Side-chain replacements in a minibinder for the protease Prp

The target was Prp, a bacterial ribosomal processing cysteine protease.

Target sequence: MIKIKYHYTDDFRRKGFTIKGHADFAPIGQDIVCSAVTSNAIGVINSLDRLAKVKFDSVIGQEGFIECLVHEESLNEKTDLLLEHFELTMKSIQKDYRNNIKILKK

The site ran along a helix that presented small side chains between isoleucines, with a strand and loops to one side. The starting binder, 94 residues long, met it with its second and third helices and the loop joining them.

Starting binder sequence: NRRRRRRRELRRILIELKILLIDLKRLLRRTKDKKIRKFLKFFIAISKSNIAIVEDVLGGRFRVPFDVDWIISFMRSFIKAIREIIKMIRKDQQ

Structure prediction before any mutation:
């Protein structure tokens, strides 16, 4: 099951996400869902760098997970858009693959 | 050196992803079942995203720090999974 945690500022502005995945008993279906989540997460991080050009901290596989944390002083309408789009995409995937994705509140 | 090996592996992955994308698009054209078409469109979208990632890495446009071996492993797992699904769909349509 893939676990996604969204990060917010104290005033509930989106600032990032953490994604940790692990193998399931149905590996072929899990591999596809894991790839969809991972590809979209990497794409958002790339877009934060290339399109929004904001300051953020990221992990892409160095510790076996993906993480993105936009520095709060860099948050703007572009980061809002990219991070909300990521959440909407994850919800859409989760709708069709409910047992493969868990969204964590903490 | 290891950088040269990693770039060669990424180039091979890119070729495989592009072939995979062509195969998925051909299969989508022949497929009438609405559920299977939805899955194929999903797989096509992921394949395009993965191609863009690898192209940015190879072209020096992906500047965010990453574990290249982890990326290679991730891409290999995806390619393997999609190839298996293509085989299953083709069998079902024969």

All structures and effects on binding here were computed, not measured, and each outcome reflects how a structure prediction model rated the interface. Every step made a single replacement in the working design, the best one up to that point, and was compared with it.

The run began with D56Y in the binder's second helix, where Asp56 made a hydrogen bond to target Asn46 and a salt bridge to target Arg50. Predicted binding was far weaker. The variant could not be placed reliably on the target, perhaps because a bulky, neutral ring cannot substitute for a carboxylate beside arginine.

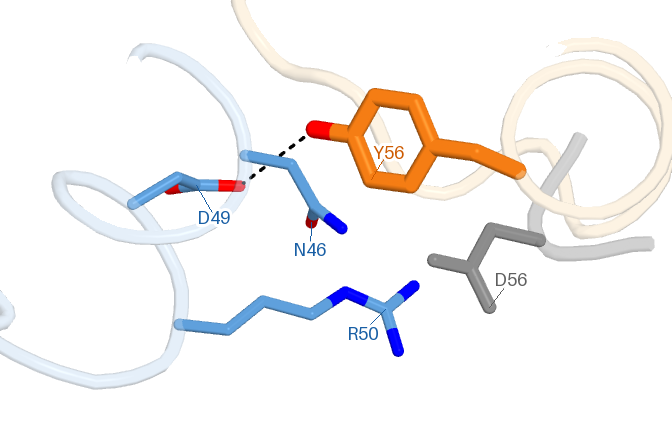
D56Y near target Asn46, Asp49 and Arg50, with the old side chain in gray, the new one in orange and target residues in blue. Dashes in these pictures mark polar contacts in a single prediction; some don't hold up in repeat predictions, and the text doesn't count them.

D56P put proline in place of the same aspartate, the partner of target Asn46 and Arg50. This variant ranked far worse, again without a trustworthy binding geometry. Proline offers neither polar interaction and may also have distorted the helix.

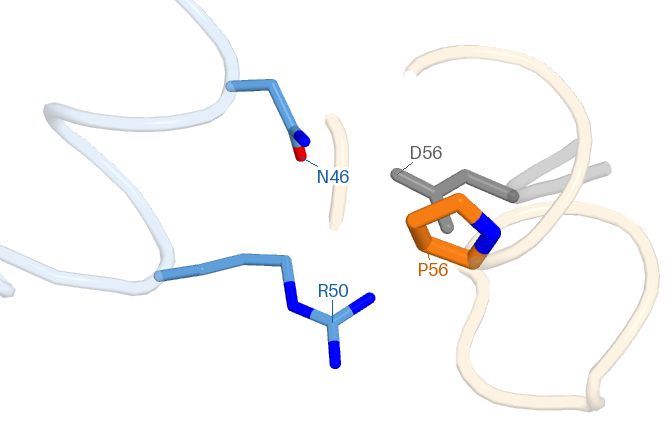
D56P beside target Asn46 and Arg50.

In the binder's loop, F62V replaced a phenylalanine that lay against target Ile42, Asn46 and Ile60. The change was predicted to destabilize the complex severely, and the model settled on no clear arrangement. Valine was probably too short to cover the surface between the target's helix and strand.

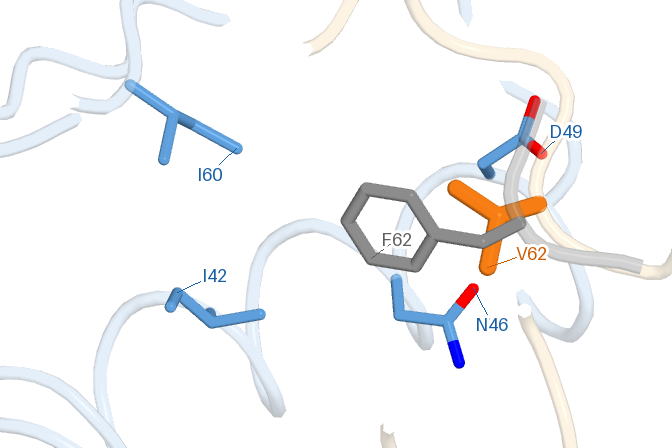
F62V with target Ile42, Asn46, Asp49 and Ile60.

Next came N50H in the second helix, where binder Asn50 was hydrogen bonded to target Ser39. The ranking was essentially unchanged, and the starting design was retained. Histidine rested against target Ser35 without that bond, while binder Phe78 lost touch with target Ile32. The new packing may have roughly offset the losses.

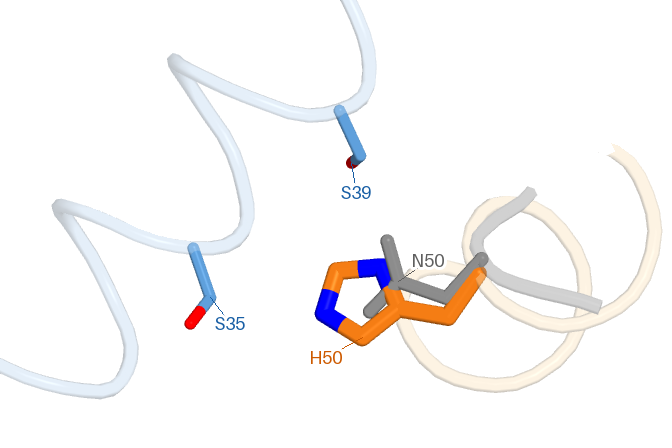
N50H next to target Ser35 and Ser39.

One turn earlier, I46S altered a binder isoleucine that covered target Ser35 and Ala36. The variant was predicted to bind much more weakly. Serine only grazed Ala36, and binder Val64 came away from target Ile60. With such small side chains on the target, the binder apparently had to supply the nonpolar bulk.

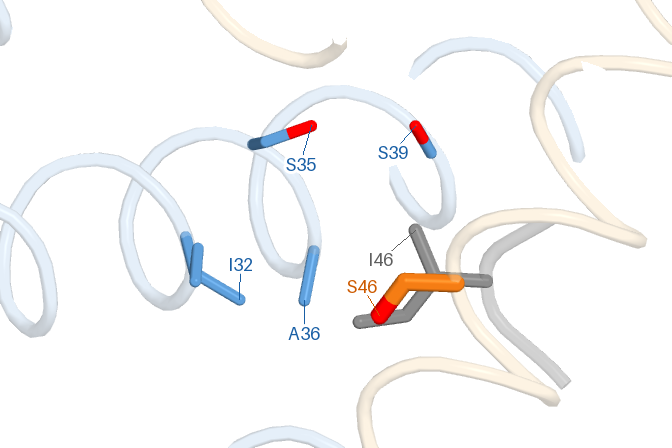
I46S facing target Ile32, Ser35, Ala36 and Ser39.

E84G removed a side chain from the binder's third helix that leaned on target Ile28. The result was inferior by the score. Glycine made no lasting contact, binder Phe42 lost target Ile32 and Tyr97, and binder Ile46 lost target Ser35. Both the missing packing and glycine's tendency to loosen helices could have contributed.

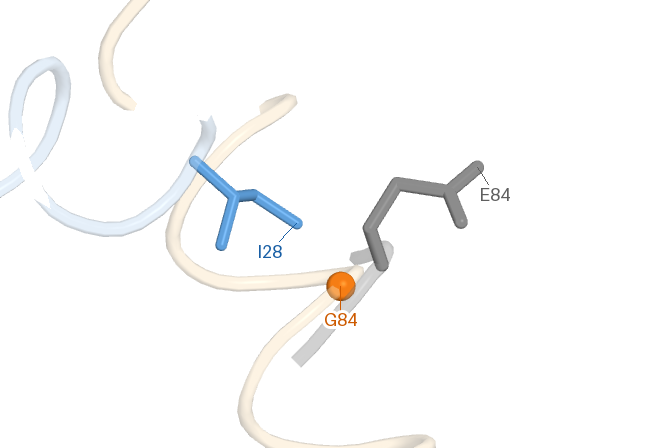
E84G opposite target Ile28.

The step F78L, in the same helix, exchanged a ring that touched target Ile32 and Ser35. Predicted binding was weaker. Leucine reached only Ser35, and contacts disappeared between binder Ile46 and target Ser35 and between binder Ile82 and target Ile32. The ring seemed to support the packing of its neighbors as well as its own.

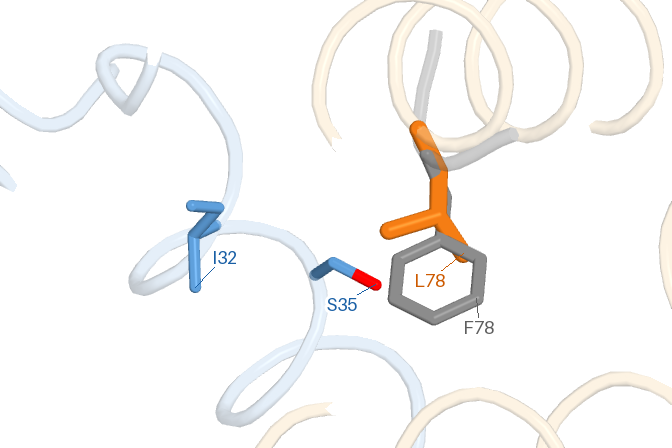
F78L with target Ile32 and Ser35.

Back in the loop, D67E lengthened binder Asp67, whose backbone was hydrogen bonded to that of target Ile60 and which also met target Gly61 and Gln62. It ranked far worse. Glutamate kept all those interactions, and only the contact of binder Val64 with target Ile60 went missing. The contacts did not explain so large a drop.

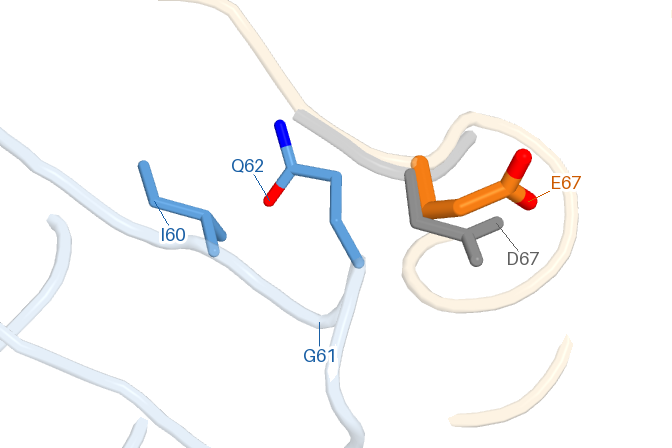
D67E alongside target Ile60, Gly61 and Gln62.

F39M changed a phenylalanine of the binder's second helix that sat against target Tyr97. This replacement was predicted to stabilize the complex, and the variant became the working design. Methionine hardly reached Tyr97. Elsewhere, binder Trp70 gained target His22, while binder Phe42 lost target Ile32. A more flexible side chain may have let the binder settle differently, though the contacts gave no clear cause.

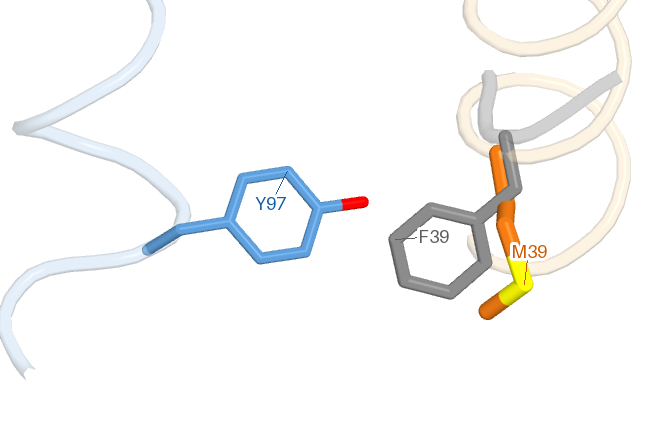
F39M near target Tyr97.

With Met39 in place, W70T replaced the third-helix tryptophan that contacted target His22, Thr38, Ile60, Gly61 and Ile66. The variant was far inferior by the score, and its position on the target was uncertain. Threonine presumably left empty most of the space the broad indole ring had filled.

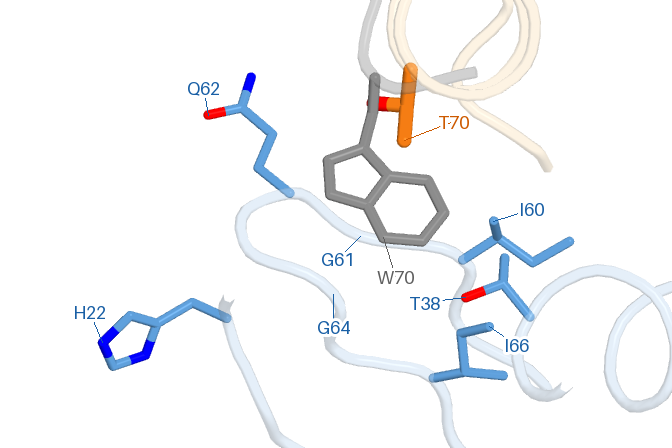
W70T among target His22, Thr38, Ile60, Gly61, Gln62, Gly64 and Ile66.

F42I acted on the second helix, where binder Phe42 nestled against target Ala36, Ile93 and Tyr97. Predicted binding became much weaker. Isoleucine merely brushed Tyr97, and a hydrogen bond that the working design made between binder Ser77 and target Asp31 was lost. Being hydrophobic was evidently not enough, and this patch probably needed the ring's reach.

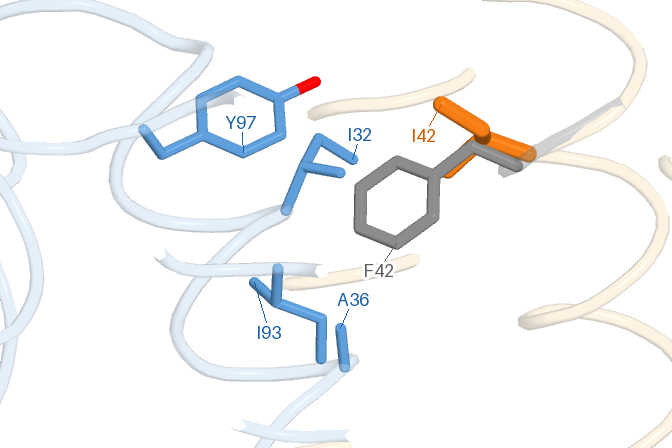
F42I with target Ile32, Ala36, Ile93 and Tyr97.

D56K reversed the charge of the binder aspartate paired with target Asn46 and Arg50. It was predicted to destabilize the complex greatly, and no dependable pose emerged. Lysine would be expected to repel Arg50. Since tyrosine and proline had also fared badly, the simplest reading was that the carboxylate itself mattered.

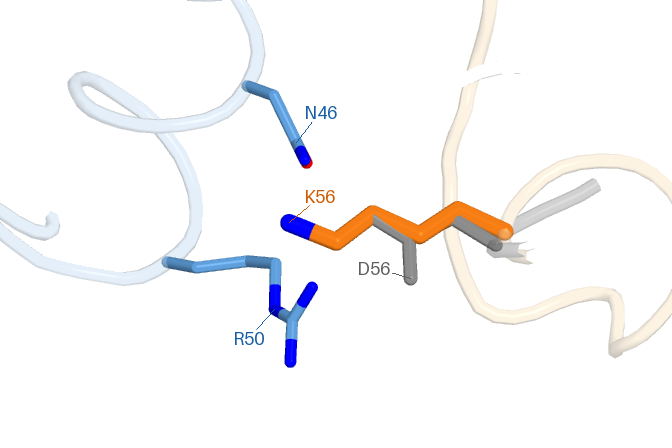
D56K laid onto the earlier design's pose, beside target Asn46 and Arg50.

I46L rearranged the branching of the binder side chain over target Ser35 and Ala36. This variant ranked worse. Leucine held Ala36 but not Ser35, and hydrogen bonds from binder Asn50 to target Ser35 and from binder Ser77 to target Asp31 disappeared. Taken with the larger loss for serine, this suggested that both bulk and shape counted.

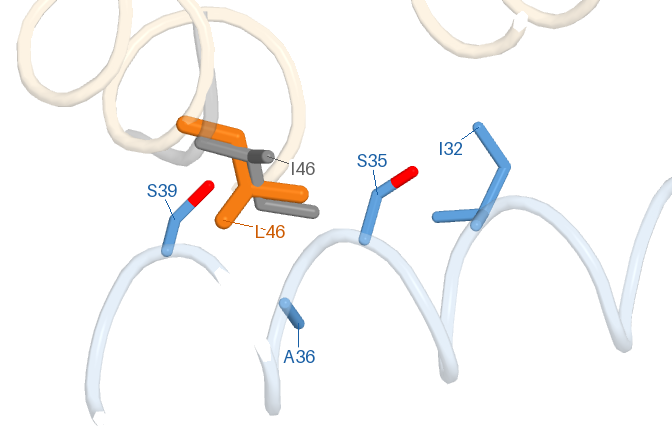
I46L facing target Ile32, Ser35, Ala36 and Ser39.

The step E84V returned to the binder glutamate resting on target Ile28. Predicted binding stayed about the same, and the replacement was not carried forward. Valine also touched Ile28. Set beside the glycine result, this implied that having a side chain there mattered more than its charge.

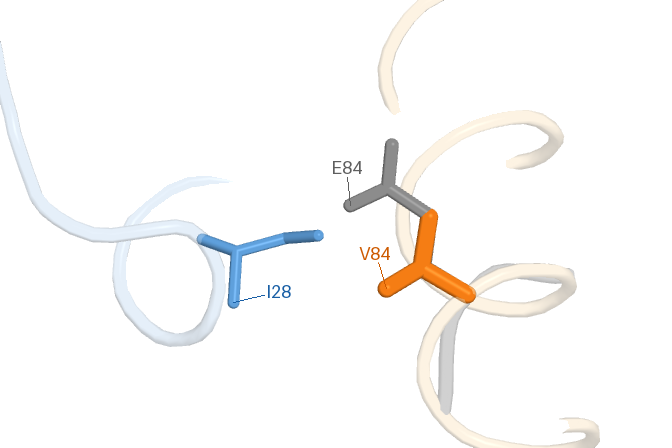
E84V opposite target Ile28.

I53V trimmed one carbon from a second-helix isoleucine in contact with target Ser39 and Ile42. The variant was predicted to bind far more weakly. Valine kept Ile42 but lost Ser39, while binder Val64 parted from target Ile60 and binder Ser77 lost its bond to target Asp31. The fit here was probably close enough for a small gap to unsettle other parts of the interface.

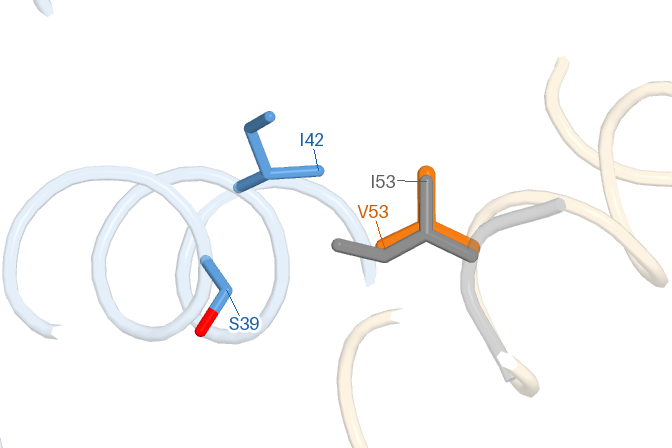
I53V against target Ser39 and Ile42.

F62N put a polar amide in place of the binder's loop ring that spanned target Ile42, Asn46 and Ile60. It was far inferior by the score, with no convincing placement on the target. Nonpolar valine had done similarly, so the likely common cause was the loss of a large hydrophobic surface.

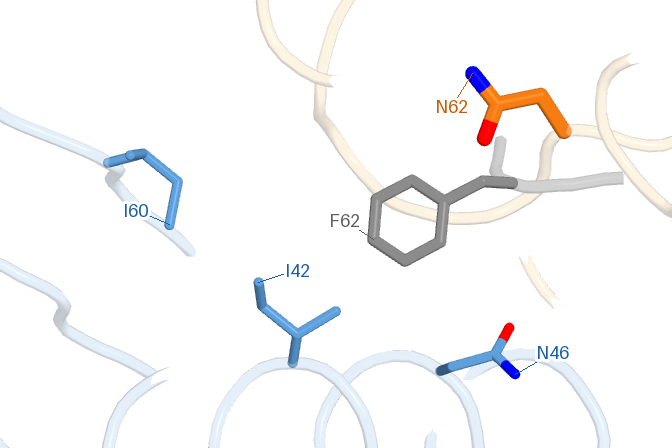
F62N with target Ile42, Asn46 and Ile60.

F78V shortened binder Phe78, which in this working design touched only target Ser35. The ranking was far worse. Valine still met Ser35, but binder Ile46 lost that residue, binder Ile85 lost target Ile32, and binder Ser77 no longer bonded to target Asp31. As with leucine, a smaller side chain seemed to give the surrounding packing less support, and valine is also less suited to a helix.

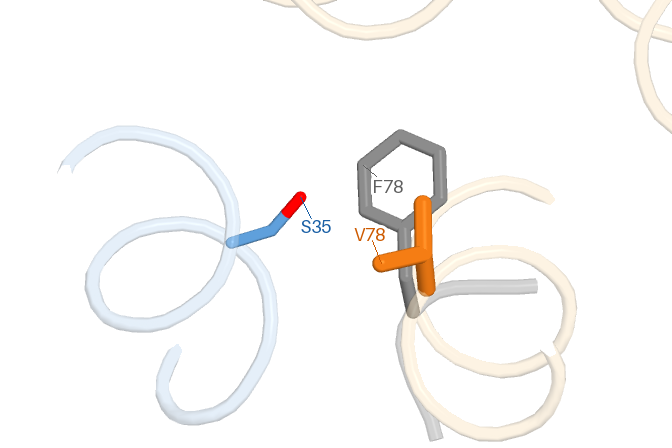
F78V near target Ser35.

N50F introduced a phenyl ring at binder Asn50, which by then was hydrogen bonded to both target Ser35 and Ser39. Predicted binding was stronger, and this variant became the working design. Phenylalanine lay against both serines. Binder Phe42 regained target Ile32 and binder Phe74 gained target His22, although binder Phe62 lost target Ile60. Covering the serines was apparently worth more than bonding to them, which would also fit histidine, smaller and more polar, having only broken even.

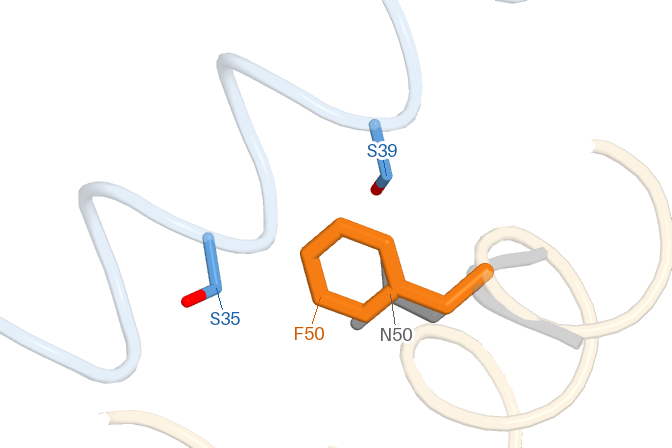
N50F over target Ser35 and Ser39.

The best design overall carried F39M and N50F. It ranked far better than the starting binder, and its interface was predicted with confidence.

Final binder sequence: NRRRRRRRELRRILIELKILLIDLKRLLRRTKDKKIRKMLKFFIAISKSFIAIVEDVLGGRFRVPFDVDWIISFMRSFIKAIREIIKMIRKDQQ

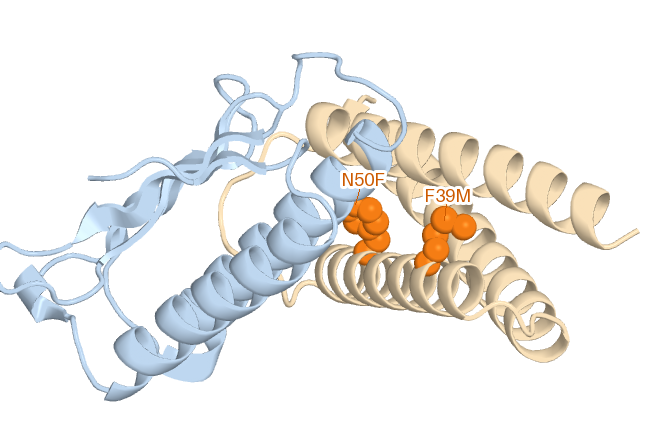
The whole final complex, with the target in pale blue, the binder in pale orange and the side chains changed by F39M and N50F as orange spheres.

For this target, the predictions favored closely fitted hydrophobic side chains along the helix running from Ile32 toward Asn46. On the binder, that meant Phe42 against target Ile32, Ala36, Ile93 and Tyr97, Ile46 over target Ser35 and Ala36, and Ile53 against target Ser39 and Ile42. Binder Phe50 and Phe78 showed that the target's serines could be covered with aromatic rings. Large rings were also preferred at binder Phe62, beside target Ile42 and Asn46, and at binder Trp70, beside target His22, Gly61 and Ile66.

Among the polar positions, the predictions favored binder Asp56 for its pairing with target Asn46 and Arg50. They also preferred aspartate to glutamate at binder position 67, where the backbone bonded to target Ile60, though the reason was unclear. There was more latitude at binder position 39, where methionine outranked phenylalanine, and at 84, where valine matched glutamate.

The changes to avoid, by these calculations, were shrinking the rings at binder positions 42, 62, 70 and 78, shortening or reshaping the isoleucines at 46 and 53, removing the negative charge at 56, and placing glycine in the helix at 84. Even replacements that looked conservative could bring a large loss in predicted binding.